# Designing an antibody against a PqqD family chaperone

The target is a PqqD family peptide modification chaperone from an Actinomycetes bacterium, or possibly one domain of it. The binding site runs across several strands and their loops to the neighbouring helices. The binder is an antibody Fv.

Target sequence: MMPFADEVVRSGFVPIPGASVVAAYLDDEAVLYDTSSRHSALLNRTSMVIWSGCDGRATVSEICARVARLFSLPSTAVEADVEAAIRRFGESGFLHGVDPAPEMVPPDS

Starting antibody: VH: QVQLVQSGAEVKKPGSSVKVSCKASGYTFKGLFLHWVRQAPGQGLEWMGVIITVVNHQDYNQRFKGRVTITADESTSTAYMELSSLRSEDTAVYYCARTESKSSGIAYWGQGTLVTVSS VL: DIVMTQTPLSLSVTPGQPASISCRSSRSLEFELDDTALHWYLQKPGQSPQLLIYKASNRFIGVPDRFSGSGSGTDFTLKISRVEAEDVGVYYCSQSFKFPVTFGQGTKLEIK

This is the structural model for those sequences.
């Protein structure tokens, strides 16, 4: 299982839900439950909206844009909160980290 | 008002099965987690399993080795716990209980159902 | 499974005096996504358990303010500032961090 470090969550990063993660939605809340680790977490409305964008297809940048539209805010106003939430999802084991195919970049990255 | 009302006490022979019902009233049946917890006489609380009712998904305490089956019938707002291959050690009060969503604690408990397994 | 260990297992208190119960988990209950999933329950004689404190330090609705919870990581404490006769029963700590949900052994509180 991958560790989920701060430097992984960038605009091009594509968060992928873990294969064993079940999401259940009720009203403005959700639960995440990982059937393999048996961890569970209750999500408030903001975290629920962010999680719903973590579909294995959208980049962090695209998730920010979606969240911004839903809350009628500029993307820059939600960016830090969305990145922090995605990092927390990953560090809690609910996401796999997969970058888009990276360009060859010098080792100062 | 949140209420969980359980079926009445049962006396069972070793080797048989028991099925305890738990009827919810108010909004609670659509809750996210509904737990089953038992308590043997003079003993502490032991978690048996849970159903995530909105997606009909269960997780069980492995100490029961597959003897526990938890189900729900949304049309009647009733959950069930069936414990098979009963032994005298299964004599206990069985509770259904629901997580309160804001607290994530188990806030709503049924009145309990005494199951006595006598040889 | 996460083991929850309570101390003491029995407590006899003069009315009006404070009481303190400790709970230790076999692993940290700190979770990046959610608050500490540590809860305290009271089971009065002949009754179902009732939630007292959730997420380590929050009183559930209707719980008197003489009850307080504290702690983080693996070490948690329930305090009763002035014990009353109605506080008699068995106190359990519990974690909902991961399944199976587990409980401490219970602390029986009695009045001297």

Residues are numbered sequentially along each chain, not by an antibody convention. All structures and binding changes here are computed, not observed. Each mutant is built on the running best and compared with it.

## The loops facing the target's strands

Does heavy-chain D59E with light-chain F97L make this antibody a better binder?

Prediction: No, a far worse one. Heavy-chain Asp59 hydrogen-bonds to target Tyr33 and forms a salt bridge with Arg38, while light-chain Phe97 rests against target His39. The mutant cannot be placed reliably, so its contacts are unknown. The longer glutamate may spoil the polar geometry, but either substitution could be responsible.

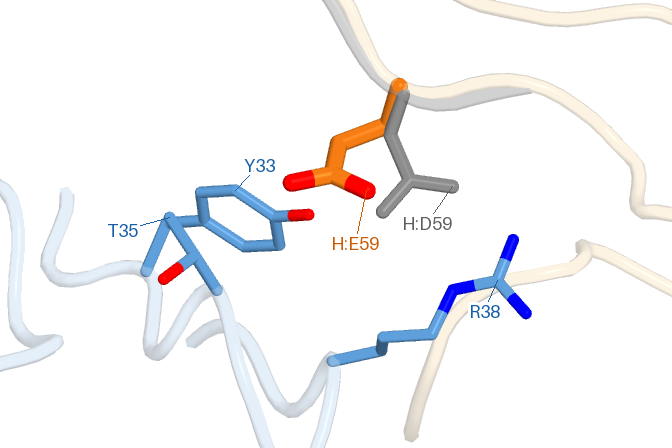
Heavy-chain D59E, laid onto the earlier design's pose beside target Tyr33, Thr35 and Arg38, with the old side chain gray, the new one orange and target residues blue. Throughout, dashed lines are the polar contacts of just the one model drawn; the description keeps to bonds found in a majority of the models.

Would the heavy-chain S101F mutant bind better or worse than the running best?

Prediction: Better. In CDR-H3, Ser101 hydrogen-bonds to target Glu29. Phenylalanine gives up that bond and lies against both Glu29 and Leu42, suggesting that covering nonpolar surface is worth more here. S101F is carried forward.

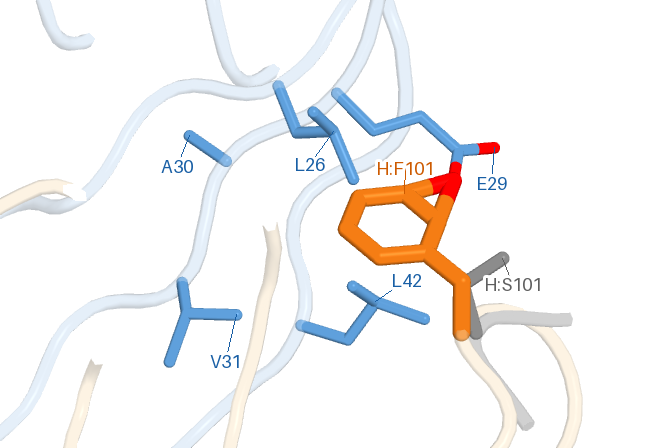
Heavy-chain S101F with target Leu26, Glu29 and Leu42.

True or false: light-chain F97V would cost the antibody some of its binding.

Prediction: False; it gains binding. This CDR-L3 position trades its contact with target His39 for a backbone-to-backbone hydrogen bond with Ser40. Valine is small and favors extended backbone, which may help the loop meet the strand. The heavy chain also resettles, gaining contacts with target Leu26, Ala30 and Leu42 and losing others with Ala24 and Thr35. F97V is kept.

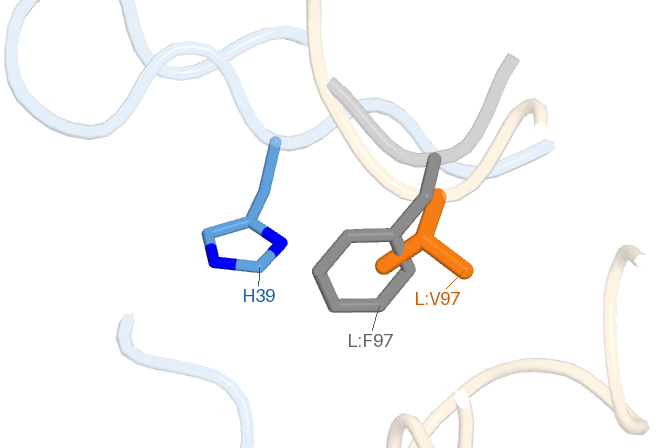
Light-chain F97V with target His39.

Is binding gained or reduced with heavy-chain F33Y and light-chain F99S?

Prediction: Greatly reduced. Heavy-chain Phe33 touches target Val31 and Leu42. Light-chain Phe99 lies against target Tyr33 and Arg38 and pairs its backbone with that of Arg38. The mutant has no dependable pose. Adding a hydroxyl at a nonpolar patch or removing the CDR-L3 ring could each be costly.

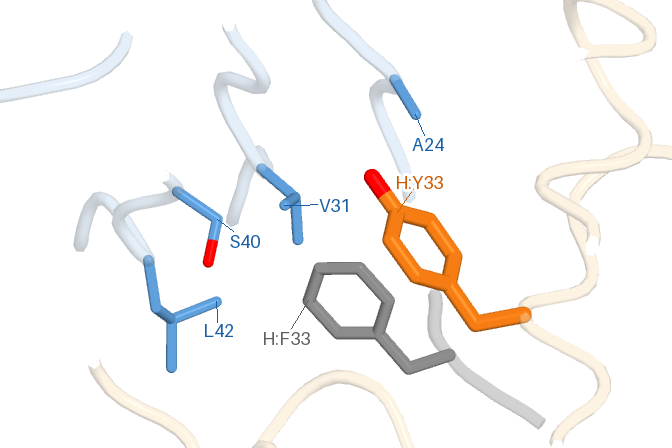
Heavy-chain F33Y with target Val31, Ser40 and Leu42.

Do light-chain K98N and F99Y make this antibody a better binder?

Prediction: No, a much worse one. Light-chain Lys98 touches target His39 and hydrogen-bonds to the backbone of Ser37, next to where light-chain Phe99 meets Tyr33 and Arg38. Again, the mutant's placement is too uncertain to read. This stretch of CDR-L3 appears sensitive, although the two effects cannot be separated.

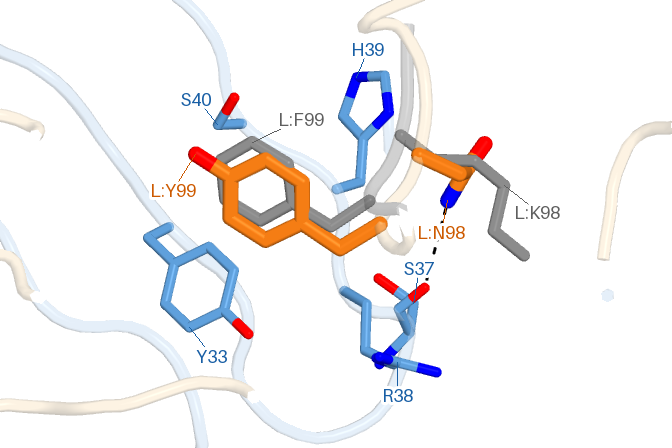
Light-chain K98N and F99Y with target Tyr33, Ser37, Arg38 and His39.

## Around target Tyr33 and Arg88

Would the mutant with heavy-chain H57L and light-chain E32L bind better or worse than the running best?

Prediction: Better. Heavy-chain His57 touches target Tyr33, whereas leucine reaches Val22. Light-chain Glu32 sits against the like-charged target Glu91; leucine removes that pairing and leans on Arg88. Light-chain Arg27 also gains a hydrogen bond to target His39, while light-chain Leu33 loses a backbone bond to Ser92. Less repulsion and a better nonpolar fit may both contribute. Both substitutions are kept.

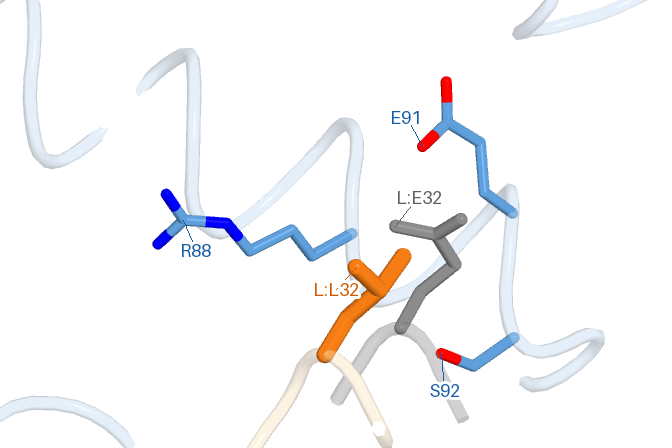
Light-chain E32L with target Arg88, Glu91 and Ser92.

True or false: heavy-chain I52Y would cost the antibody some of its binding.

Prediction: True, a great deal is lost. In CDR-H2, Ile52 sits against target Tyr33, but tyrosine finds no lasting contact. CDR-H1 also loses contacts with target Leu26, Val31 and Leu42. The ring is probably too bulky for this spot and disturbs the neighbouring loop.

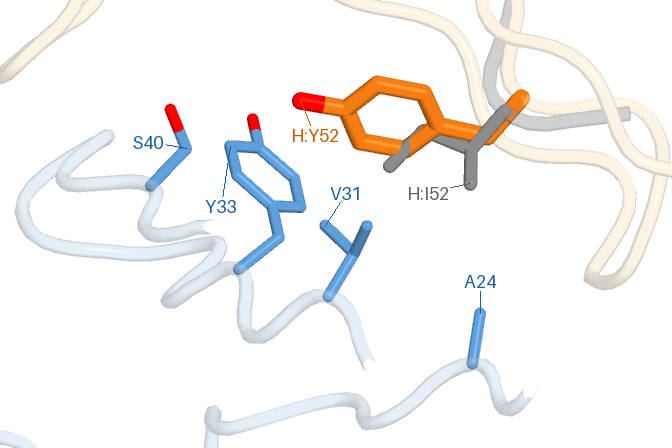
Heavy-chain I52Y with target Ala24, Val31, Tyr33 and Ser40.

Is binding gained or reduced with heavy-chain S104A and light-chain F99D?

Prediction: Sharply reduced. Heavy-chain Ser104 touches target Leu42, which alanine only grazes. Light-chain Asp99 keeps the backbone bond and contact with target Arg38 and adds a hydrogen bond to Tyr33, but loses the ring's packing against Tyr33 and Ser40. The bond from light-chain Arg27 to target His39 also disappears. A polar bond may be poor compensation for the ring, though S104A could share the blame.

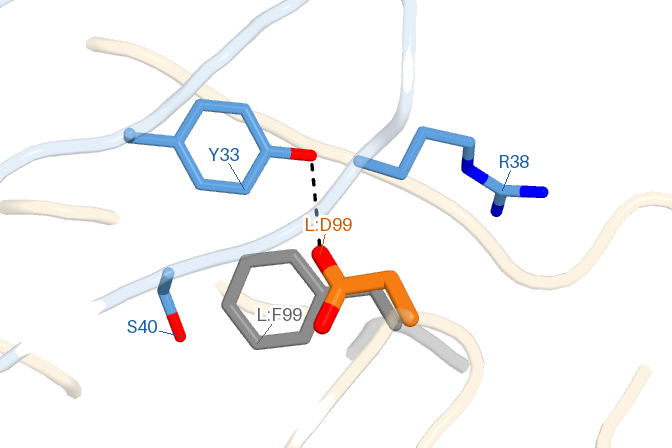
Light-chain F99D with target Tyr33, Arg38 and Ser40.

Do heavy-chain L32Q and light-chain L33Y make this antibody a better binder?

Prediction: No, a worse one. Heavy-chain Leu32 covers target Leu26, Ala30 and Val31, while glutamine just brushes Leu26. Light-chain Leu33 nestles among target Ala41, Leu43, Arg88, Phe89 and Phe94, while tyrosine only skims Arg88 and Phe89. Both substitutions bring polar groups to largely hydrophobic patches, a plausible reason for the loss.

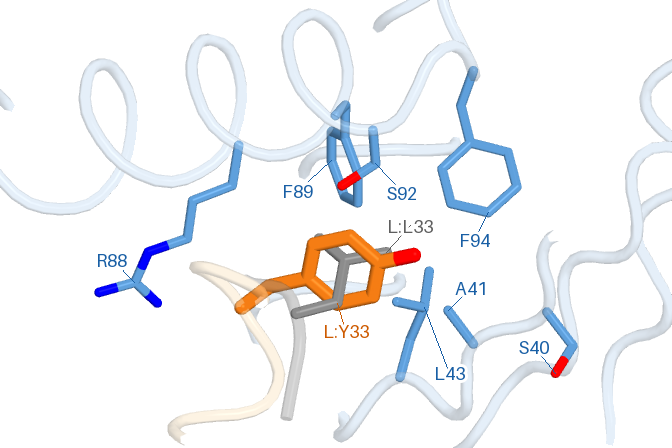
Light-chain L33Y with target Ala41, Leu43, Arg88, Phe89 and Phe94.

## CDR-H3 and target Leu42

Would the heavy-chain E100D mutant bind better or worse than the running best?

Prediction: Neither; about the same. Glu100 has no persistent contact with the target, and aspartate only brushes Leu42. Contacts with target Ala41 and Phe89 pass from light-chain Leu33 to its neighbour Leu32, with no apparent net benefit. Shortening a side chain so little involved seems harmless, and the running best is unchanged.

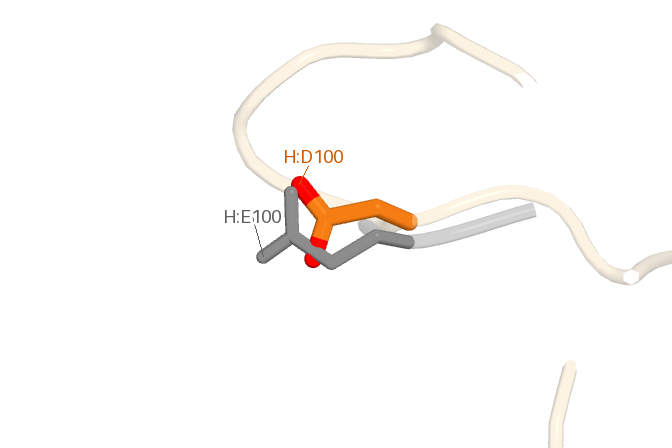
Heavy-chain E100D, with no target residue near enough to draw.

True or false: heavy-chain F101Y would cost the antibody some of its binding.

Prediction: True, binding is lost. Tyrosine keeps the phenylalanine's contacts with target Glu29, Leu42 and Leu43 and adds hydrogen bonds to the backbone of Leu43 and Asn44. The contacts alone do not explain the loss. Perhaps stripping water from the hydroxyl costs more than those bonds return.

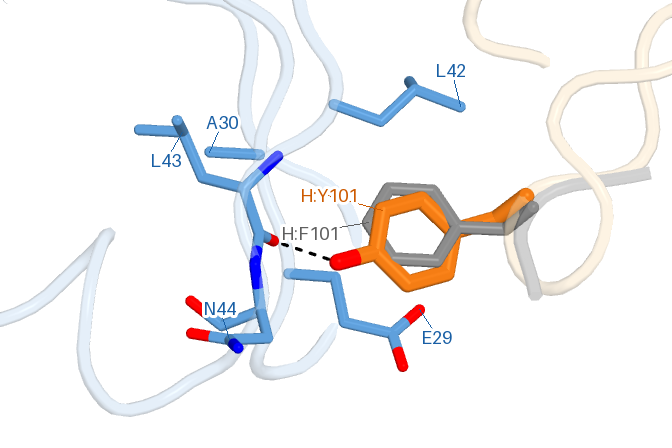
Heavy-chain F101Y with target Glu29, Leu42, Leu43 and Asn44.

Is binding gained or reduced with heavy-chain S104Y and light-chain D34I?

Prediction: Reduced. Heavy-chain Tyr104 retains the serine's contact with target Leu42 and adds a hydrogen bond to Ser40. Light-chain Asp34 hydrogen-bonds to the backbone of target Leu42, which an isoleucine side chain cannot do. Antibody contacts elsewhere with Leu26, Leu42 and His39 also vanish. The missing bond, crowding by the tyrosine, or both could be the cause.

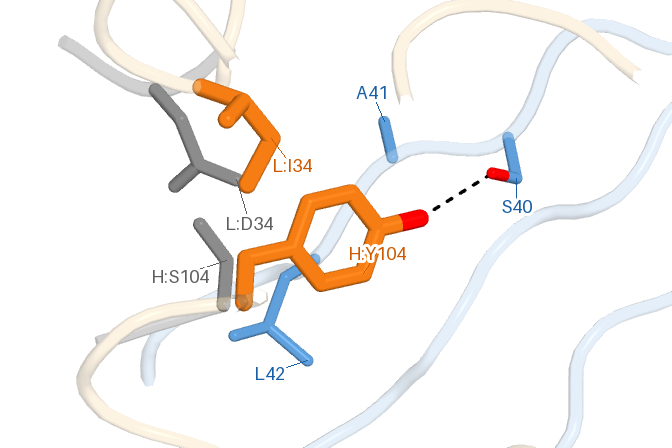
Heavy-chain S104Y and light-chain D34I with target Ser40, Ala41 and Leu42.

Do heavy-chain V55W and F101N make this antibody a better binder?

Prediction: No, a far worse one. Heavy-chain Val55 touches target Ala24, and tryptophan spreads further, over Val22, Ala23, Val31 and Tyr33. However, the pose shifts, and heavy-chain Asn101 keeps only faint contact with target Glu29 and Leu42, losing Leu43. The tryptophan may displace the antibody, or the missing phenylalanine may loosen it.

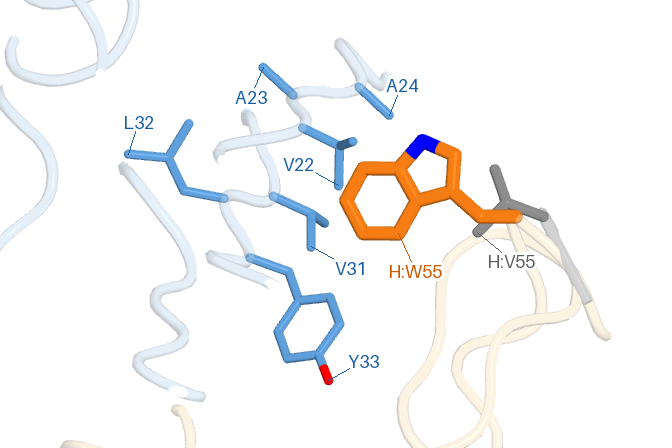
Heavy-chain V55W with target Val22, Ala24, Val31 and Tyr33, the old binder laid onto the new pose.

## CDR-L1 and the target's helices

Would the mutant with heavy-chain F33L and light-chain L33F bind better or worse than the running best?

Prediction: Better. Heavy-chain Leu33 gives up the phenylalanine's contact with target Val31 and only grazes Leu42. Light-chain Phe33 keeps target Arg88 and Phe89 but exchanges Ala41, Leu43 and Phe94 for the helical residues Ser47 and Ala85. Beside it, light-chain Leu32 gains contact with target Phe89 and a backbone bond to Arg88, while heavy-chain Leu32 reaches Ala24. A closer fit to the helices may explain the gain, but neither substitution is tested alone. Both are carried forward.

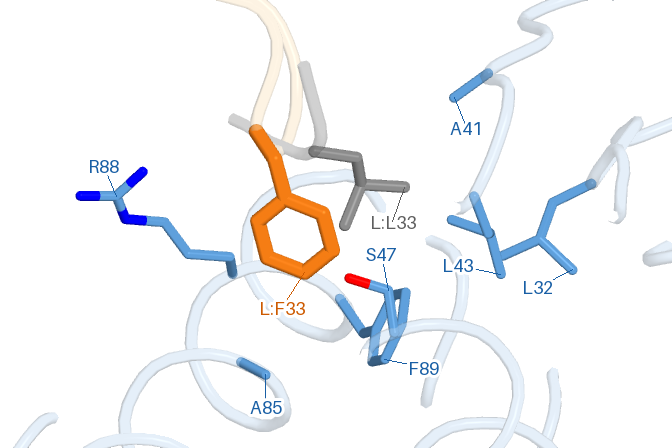
Light-chain L33F with target Ser47, Ala85, Arg88 and Phe89.

True or false: heavy-chain L32E with light-chain L32N would cost the antibody some of its binding.

Prediction: True, binding is lost. Heavy-chain Leu32 contacts target Ala24, Leu26, Glu29 and Ala30; glutamate hardly reaches Leu26 and might be repelled by Glu29. Light-chain Leu32 fits against target Ala41, Arg88, Phe89 and Phe94, with backbone bonds to Arg88 and Ser92. Asparagine keeps only the bond to Arg88. Both positions appear to favor a nonpolar side chain.

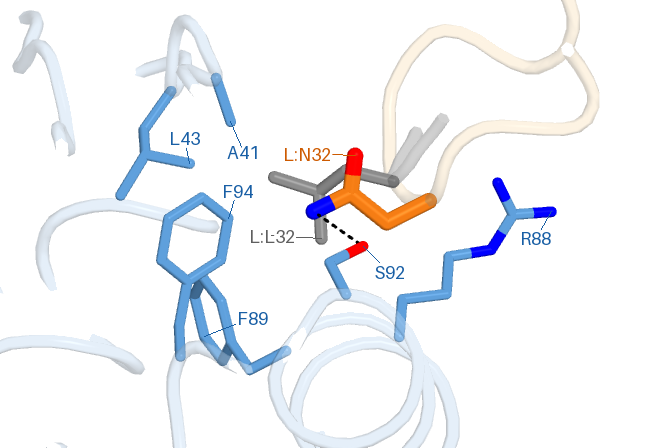
Light-chain L32N with target Ala41, Arg88, Phe89 and Phe94.

Is binding gained or reduced with light-chain F33W and F99D?

Prediction: Greatly reduced. Compared with phenylalanine, light-chain Trp33 loses target Ala85 but adds Ala41, Leu43 and hydrogen bonds to the Leu42 backbone and Arg88. Its neighbour, light-chain Leu32, loses hold of Arg88. Light-chain Asp99 again trades packing on target Tyr33 and Ser40 for a hydrogen bond to Tyr33. F99D appears in two poor mutants, making it a suspect, though tryptophan may also crowd CDR-L1.

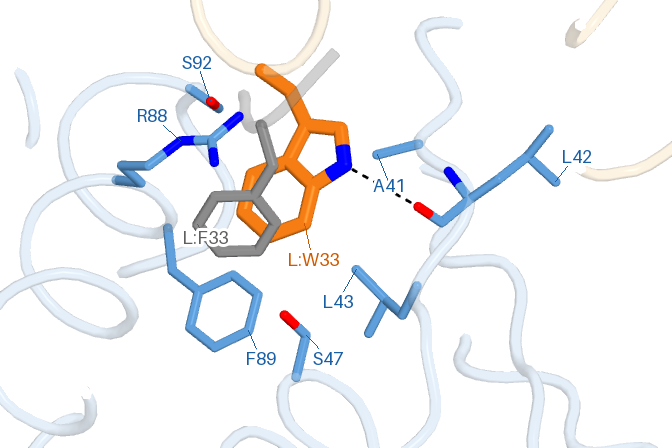
Light-chain F33W with target Leu42, Leu43, Arg88 and Phe89.

## What this target wants from a binder

The best design overall carries heavy-chain F33L, H57L and S101F with light-chain E32L, L33F and F97V. It is predicted to bind far better than the starting antibody, and its interface is modelled with confidence.

Final antibody: VH: QVQLVQSGAEVKKPGSSVKVSCKASGYTFKGLLLHWVRQAPGQGLEWMGVIITVVNLQDYNQRFKGRVTITADESTSTAYMELSSLRSEDTAVYYCARTEFKSSGIAYWGQGTLVTVSS VL: DIVMTQTPLSLSVTPGQPASISCRSSRSLEFLFDDTALHWYLQKPGQSPQLLIYKASNRFIGVPDRFSGSGSGTDFTLKISRVEAEDVGVYYCSQSVKFPVTFGQGTKLEIK

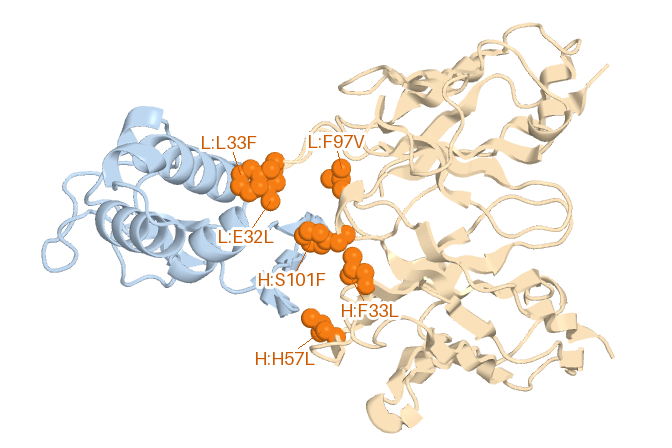
The whole final complex, with the target pale blue, the antibody pale orange and the side chains that differ from the start as orange spheres.

The predictions favor nonpolar side chains of the right size across this site. On the heavy chain, these are Leu32 over target Leu26 and Ala30, Ile52 and Leu57 against target Tyr33, and Phe101 beside target Leu42 and Leu43. On the light chain, Leu32 and Phe33 cover the helical patch around target Arg88 and Phe89.

Polar contacts along the target's Arg38 to Ser40 strand complete the modelled interface. Light-chain Val97 and Phe99 pair with its backbone, and heavy-chain Asp59 links to target Arg38 and Tyr33. Every mutant that replaces light-chain Phe99 is predicted to be far worse, although each carries a second substitution.

The clearest things to avoid, from single substitutions, are tyrosine at heavy-chain 52 or 101 and a return to bulky phenylalanine at light-chain 97. Paired substitutions also argue, less firmly, against polar residues at position 32 of either chain, particularly an acid near target Glu29 or Glu91. In these predictions, an added hydrogen bond or a larger side chain is no guarantee of better binding.